# Variants of an antibody Fv against a histidine kinase

The target was a histidine kinase from Thermoproteaceae.

Target sequence, possibly a single domain: MKAEILARKPPITATPDMRIKDVAKIMAERKIGLVVIVEKNQPDVAIGVVSERDVVRAVANNVDLNLPVKEIMSSPVITVEGEEPIWNVAKIMREHNIRHVVVTNKGKLYGVISIRDLVAEESVLKSLIEYGIPEEHRPSAD

Starting Fv, numbered sequentially along each chain: VH: EVTLKESGPALVKPTQTLTLTCTFSGFSSSFSDISAGWIRQPPGKALEWLANILGNDRKFYNPSLKNRLTISKDTSKNQVVLTMTNMDPVDTATYYCARSENMIFNVWGQGTMVTVSS VL: DIQMTQSPSSLSASVGDRVTITCLASEDIYEDLAWYQQKPGKAPKLLIYAAKILQSGVPSRFSGSGSGTDYTLTISSLQPEDFATYYCQQYYYDPPTFGGGTKVEIK

Structure prediction before any mutation:
Amino acid sequence: MKAEILARKPPITATPDMRIKDVAKIMAERKIGLVVIVEKNQPDVAIGVVSERDVVRAVANNVDLNLPVKEIMSSPVITVEGEEPIWNVAKIMREHNIRHVVVTNKGKLYGVISIRDLVAEESVLKSLIEYGIPEEHRPSAD
Amino acid sequence: EVTLKESGPALVKPTQTLTLTCTFSGFSSSFSDISAGWIRQPPGKALEWLANILGNDRKFYNPSLKNRLTISKDTSKNQVVLTMTNMDPVDTATYYCARSENMIFNVWGQGTMVTVSS
Amino acid sequence: DIQMTQSPSSLSASVGDRVTITCLASEDIYEDLAWYQQKPGKAPKLLIYAAKILQSGVPSRFSGSGSGTDYTLTISSLQPEDFATYYCQQYYYDPPTFGGGTKVEIK
């Protein structure tokens, strides 16, 4: 299956100046594990991402949650083109130790795939194991 | 063990709308996360894919039938529903629902025969 | 749309025979290929996915191989319960597409 077929779209976005706590609220209300950071004038360009893990790490390190989300975002963004097969998405997640990948079409922001989307599919899970992704690194239930 | 059962009319007149329901049972995960599709088979002929709905609620349709098909989930009844408009005698087939993973159809219903005749 | 061409369309074989069925995709499908078995009056059953991975509960006499556009299903020693029609299906491109089927009959 091509990555664009599985990707969730539109991606949920925020601007870099939004407060960490407001981005966390979006995650909770929308029941999502990743928010893509874009500039207001360039909504097709992912400049960073913020995951639930990033928010948890910020809380654990006593980061002021009133700070802008750009203070904790991951950059540069790890992406995959929509034409890539979804098993390559799993390989990218393993290689970068990440649970989400941003999908692009011709370099433009298209959507997001979470490891939860992959692990819910038994055939993809077997492919992840075959290509050496350790079972202890599989995501917890989101 | 997941099981699927198709239900709907056995006989439909030309131009009528067909509604088929696939009822899921025996699943251990949330029904809202289940991906499913519909495939038909005219008597003595090959399989033809109709539509899929993914666990993320994204929907896909056979391009040759796109304007005639609607797929949806009814999570209150654990059902996947297919609607096909403007039925014609060439649409006479056995209709299968199937659980899908990565567009692989790993669990199938028994099928329901739909005859379209005037 | 991706055309899937199966050959032969039918074959006759005896119990114990080695049977080979081929499936040709019109473009590279990157091993996103499944094989299904269908007995008369029954729903299809998944045998193989990812070109070569056996579905749980499928006997080891079934195997799949291939890459690019050319794929093969092999039954190493045909059993009485293996007389059926076999379909290949690609799932790389939208829409997913099936081959025309190969009927395996008793000789």

All structures and outcomes described here were model predictions, not experimental results.

## 1. Heavy N106D + light D32A

Predicted binding by this candidate trailed that of the starting design, which served as the first reference. Light D32, in CDR-L1, had hydrogen-bonded to the backbone of target M1, whereas heavy N106, in CDR-H3, had no lasting contact. The variant could not be placed confidently on the target, and this pair alone could not show which change was responsible.

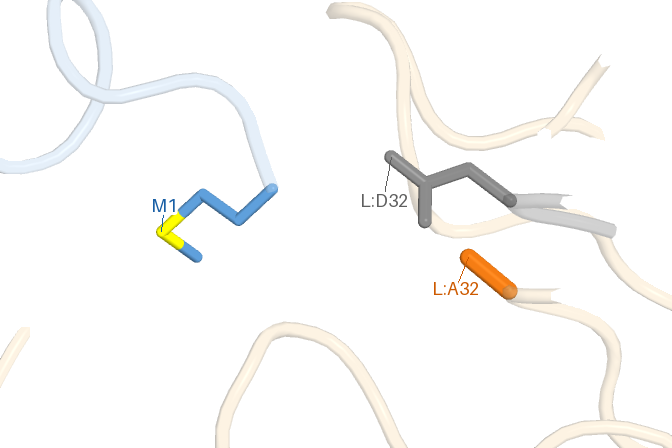
Light D32A beside target M1, with the old side chain in gray, the new one in orange and the target in blue. In every panel, a dashed line is a polar contact in that particular model; only those that persist from model to model count as bonds in the text.

## 2. Light D32A

Per the model, light D32A alone probably impaired recognition of the target. Alanine has no carboxylate to accept a hydrogen bond from the backbone of target M1, and again no reliable complex emerged. Losing that bond may have been enough to explain the first candidate too.

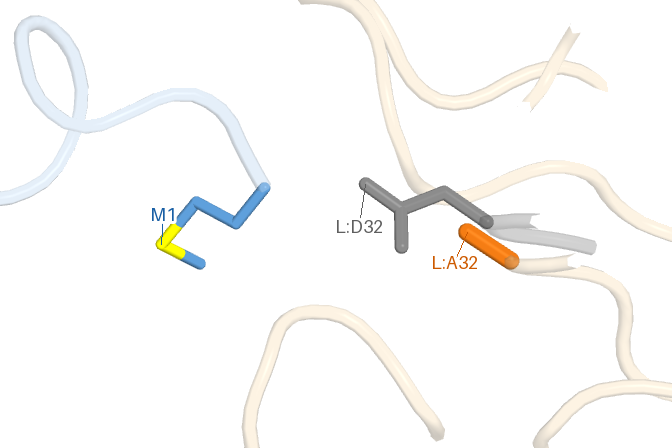
Light D32A with target M1.

## 3. Light Y91M

When introduced into this binder, light Y91M weakened predicted binding. This CDR-L3 tyrosine had formed a backbone-to-backbone hydrogen bond with target M1, and the variant's placement was uncertain. Methionine offers the same backbone groups, so that contact did not explain the loss. The ring may have helped to shape the loop.

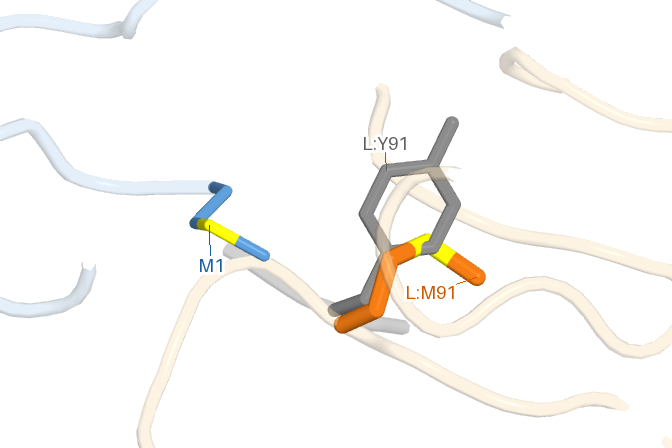
Light Y91M with target M1.

## 4. Heavy R58E

With heavy R58E, the binder was predicted to hold the target less firmly. The CDR-H2 arginine had hydrogen-bonded to target Y110 and the backbone of target E4 and I5, although it lay near the similarly charged target K9. Glutamate would remove that repulsion but cannot donate hydrogen bonds to backbone carbonyls, which probably mattered more. No dependable binding arrangement was found.

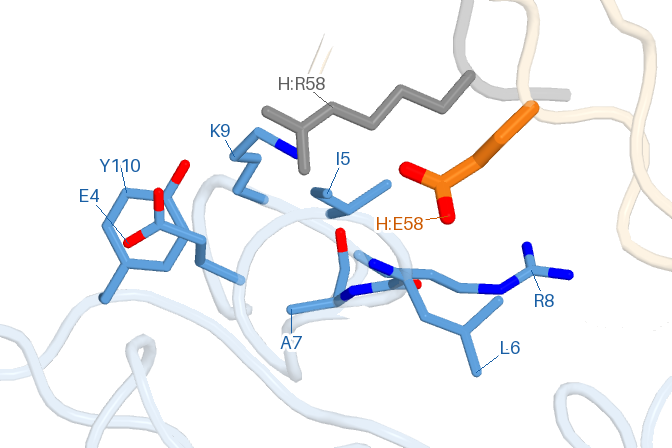
Heavy R58E with target E4 through K9 and Y110.

## 5. Heavy R99V

Computed binding by the heavy R99V variant fell short of the reference. This arginine at the base of CDR-H3 had only grazed target E122, yet the valine variant could not be positioned reliably. Direct contacts explained little, so the arginine perhaps supported the loop or offset nearby negative charge.

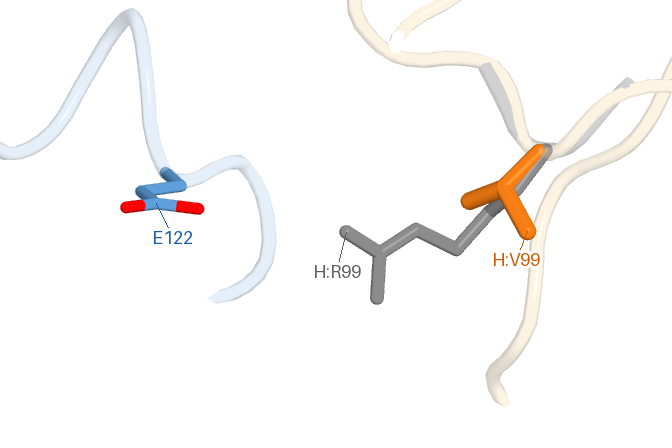
Heavy R99V laid onto the reference's pose, with target E122.

## 6. Heavy S100V + light D94S

According to the model, heavy S100V + light D94S probably hindered recognition. Heavy S100, in CDR-H3, had made marginal contact with target E121, as had light D94, in CDR-L3, with target I5. The new complex was too uncertain to interpret, and neither change could be blamed individually.

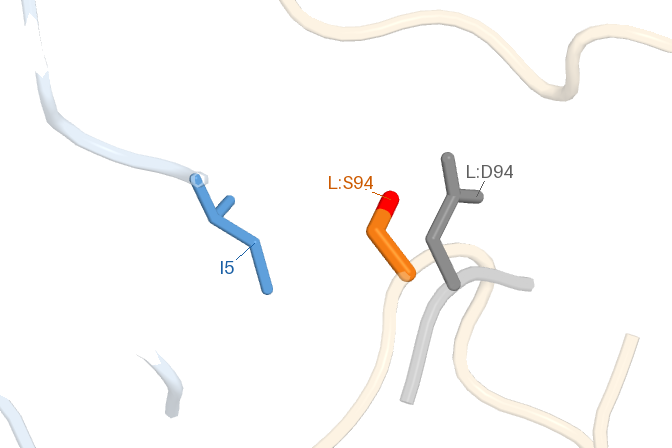
Light D94S with target I5.

## 7. Light Y92F

Introducing light Y92F had essentially no effect on predicted binding, and the change was not kept. In CDR-L3, phenylalanine preserved the backbone hydrogen bond with target K2 and the packing against target K2 and P85. The bond to the backbone of target E83 disappeared with the hydroxyl, while light K52 gained contact with target Y131. Either the lost bond mattered little or the new contact compensated.

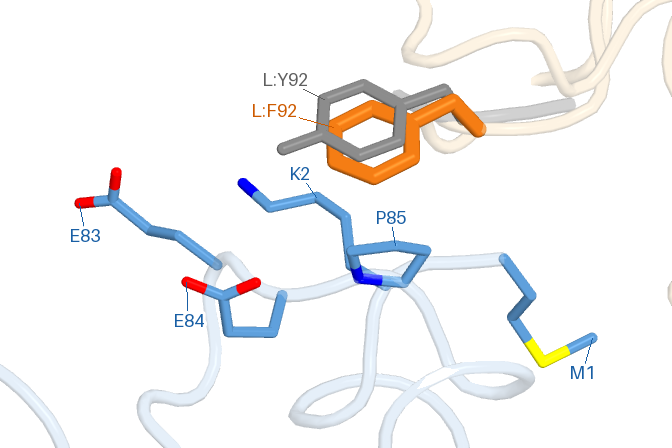
Light Y92F with target M1, K2, E83, E84 and P85.

## 8. Heavy D33Y

With heavy D33Y, the binder held the target less firmly in the model. The CDR-H1 aspartate had formed a salt bridge with target R116, which a bulky, neutral tyrosine cannot reproduce. No trustworthy pose remained, suggesting that the charge pair had helped to orient the starting design or that the ring did not fit.

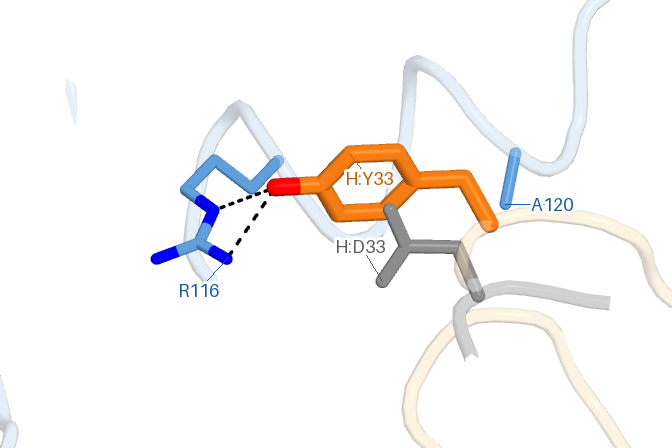
Heavy D33Y with target R116 and A120.

## 9. Light D94L

Predicted binding by the light D94L variant surpassed that of the reference. Where aspartate had only brushed target I5, leucine packed against it, plausibly because a nonpolar side chain suits isoleucine better than a charge does.

The pose also shifted. Heavy N56 traded its hydrogen bond to the backbone of target L6 for one to target D117. Heavy R58 moved a hydrogen bond from the backbone of target E4 to that of target L6, packed against that leucine and no longer lay close to target K9. These rearrangements may have contributed, and the candidate became the reference.

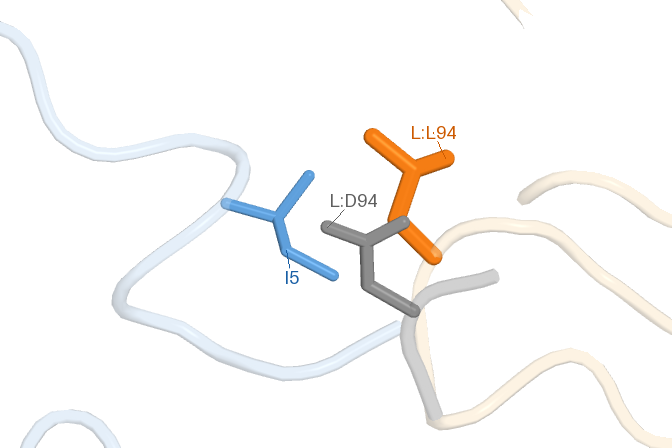
Light D94L with target I5.

## 10. Heavy N102L + light Y92H

Per the model, heavy N102L + light Y92H probably enhanced recognition. In CDR-H3, leucine lost asparagine's hydrogen bond to the backbone of target M1. It kept the contact with target I86 and the backbone bond to target E121, and added packing against target E121, V124 and L125.

Light H92 retained tyrosine's interactions with target K2 and E83 and also lay against target P85. Elsewhere, heavy I104 met target V124 and light Y30 met target P85. This comparison could not divide the credit, and both changes passed into the new reference.

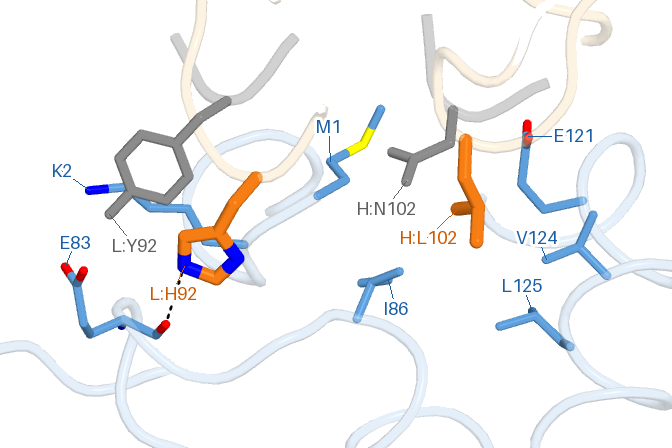
Heavy N102L + light Y92H with target M1, K2, E83, I86, E121, V124 and L125.

## 11. Heavy L102N

When introduced into this reference, heavy L102N improved predicted binding. The restored asparagine gave up packing against target E121, V124 and L125, but regained the bond to the backbone of target M1 and added one to target E122. Heavy S35 now hydrogen-bonded to target E121, and heavy L54 packed against the same glutamate. Heavy E101 and I104 lost their packing with target V124, and light Y49 lost a bond to target S127.

Hydrogen bonding thus seemed more valuable here than extra nonpolar contact. This candidate became the reference. Because it differed from candidate 9 only by light Y92H, it also isolated the histidine as a favorable change.

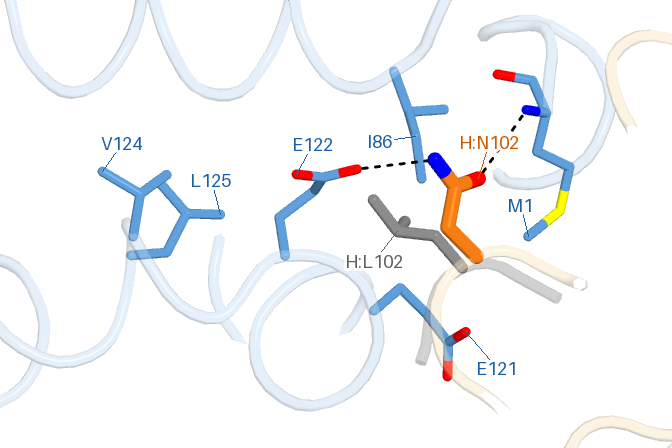
Heavy L102N with target M1, I86, E121, E122, V124 and L125.

## 12. Heavy L54R

With heavy L54R, the binder was expected to grip the target less firmly. Like leucine, the CDR-H2 arginine packed against target E121, and it added a salt bridge to that residue and a hydrogen bond to the backbone of target D117. However, heavy E101 now sat near the similarly charged target E122. That repulsion, or the cost of stripping water from arginine, may have outweighed the new bonds.

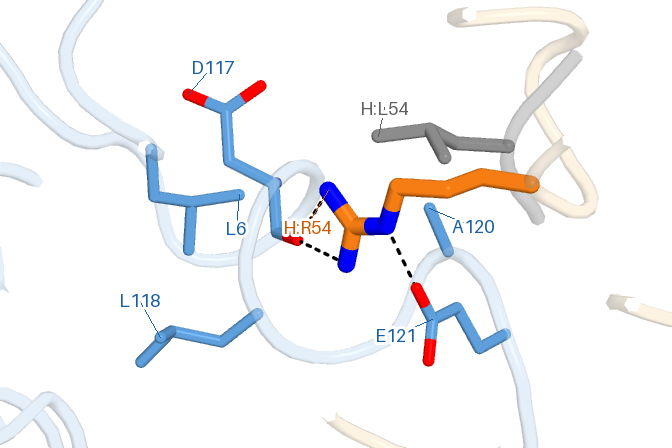
Heavy L54R with target L6, D117, L118, A120 and E121.

## 13. Light Y30K + light Y91I

Modelled binding by this candidate lagged behind that of the reference. In CDR-L1, lysine kept tyrosine's contact with target P85 but exchanged packing against target E83 for a salt bridge with target E84. Light I91 preserved the backbone bond with target M1, while light Y93 lost its hydrogen bond to target E83. Reduced contact with that glutamate or the loss of either ring could have been responsible.

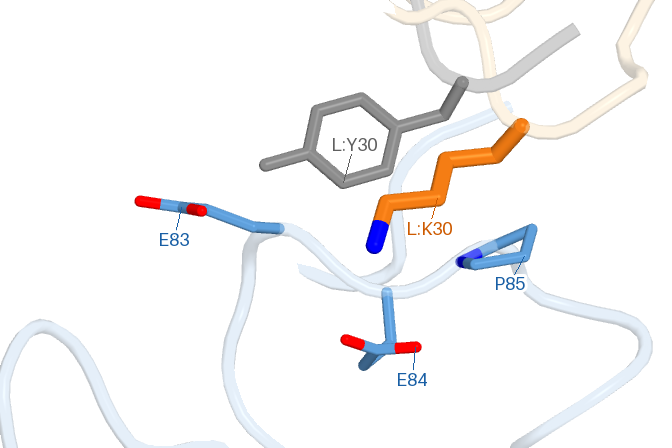
Light Y30K with target E83, E84 and P85.

## 14. Heavy S35N + heavy E101F

The model indicated that heavy S35N + heavy E101F probably impaired recognition. In CDR-H1, asparagine bonded to the backbone of target A120 instead of to target E121. In CDR-H3, phenylalanine still touched target S123 but lost glutamate's hydrogen bond to that residue's backbone and its packing against target E121. Both changes removed a contact with target E121, so either might have mattered.

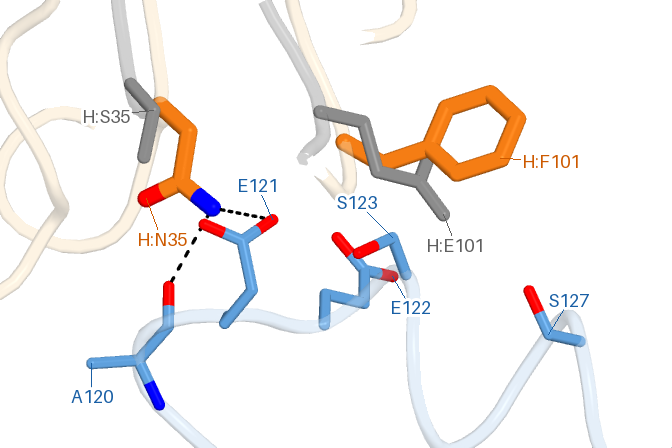
Heavy S35N + heavy E101F with target A120 through S123 and S127.

## 15. Heavy S35A

Introduced on its own, heavy S35A reduced predicted binding. Lacking serine's hydroxyl, alanine lost the hydrogen bond to target E121 and merely skimmed target A120, while heavy E101 came close to the negative charge of target E122. Both replacements for this serine had lost the same bond, supporting the inference that it was useful.

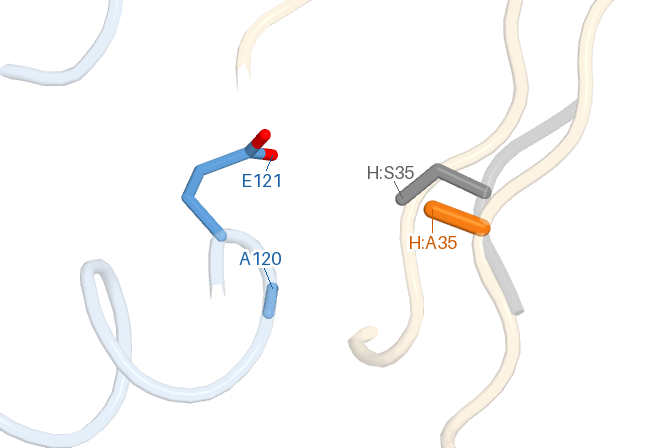
Heavy S35A with target A120 and E121.

## The resulting design

Candidate 11, carrying light Y92H + light D94L, was the best of the series. It ranked far above the start in predicted binding, and its interface was modelled with moderate confidence.

Final sequence: VH: EVTLKESGPALVKPTQTLTLTCTFSGFSSSFSDISAGWIRQPPGKALEWLANILGNDRKFYNPSLKNRLTISKDTSKNQVVLTMTNMDPVDTATYYCARSENMIFNVWGQGTMVTVSS VL: DIQMTQSPSSLSASVGDRVTITCLASEDIYEDLAWYQQKPGKAPKLLIYAAKILQSGVPSRFSGSGSGTDYTLTISSLQPEDFATYYCQQYHYLPPTFGGGTKVEIK

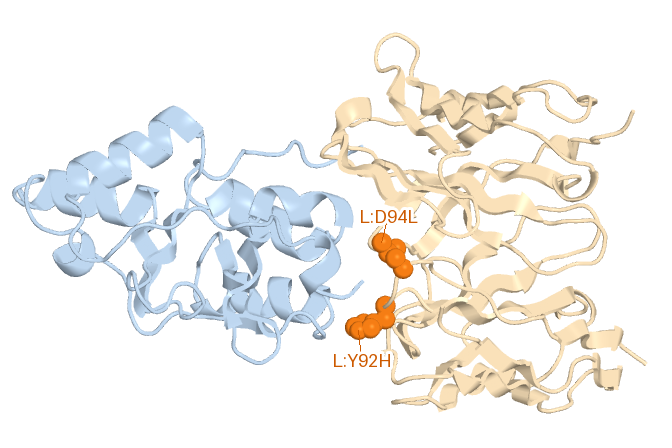
The whole final complex, with the target in pale blue, the binder in pale orange and the side chains that differ from the start as orange spheres.

## What this target wants from a binder

Along the target's N-terminus, the predictions favored aspartate at light 32 to bond with the backbone of target M1, heavy M103 against that methionine, and tyrosine at light 91. Target I5 suited nonpolar partners, namely leucine at light 94 alongside heavy F60, with arginine at heavy 58 bonding to the nearby backbone. Around target E83 and P85, the preferred design used rings: histidine at light 92 and tyrosines at light 30 and 93.

Around target E121 to S123, the predictions favored serine at heavy 35 and asparagine at heavy 102 for hydrogen bonding, and leucine at heavy 54 for packing. Heavy E101 also engaged this stretch, though it was never changed alone.

The predictions argued against removing these polar anchors, reversing the charge at heavy 58, or putting tyrosine at heavy 33 or valine at heavy 99. They also cautioned against adding positive charge simply because the target surface is acidic, since both candidates that gained a salt bridge this way ranked lower.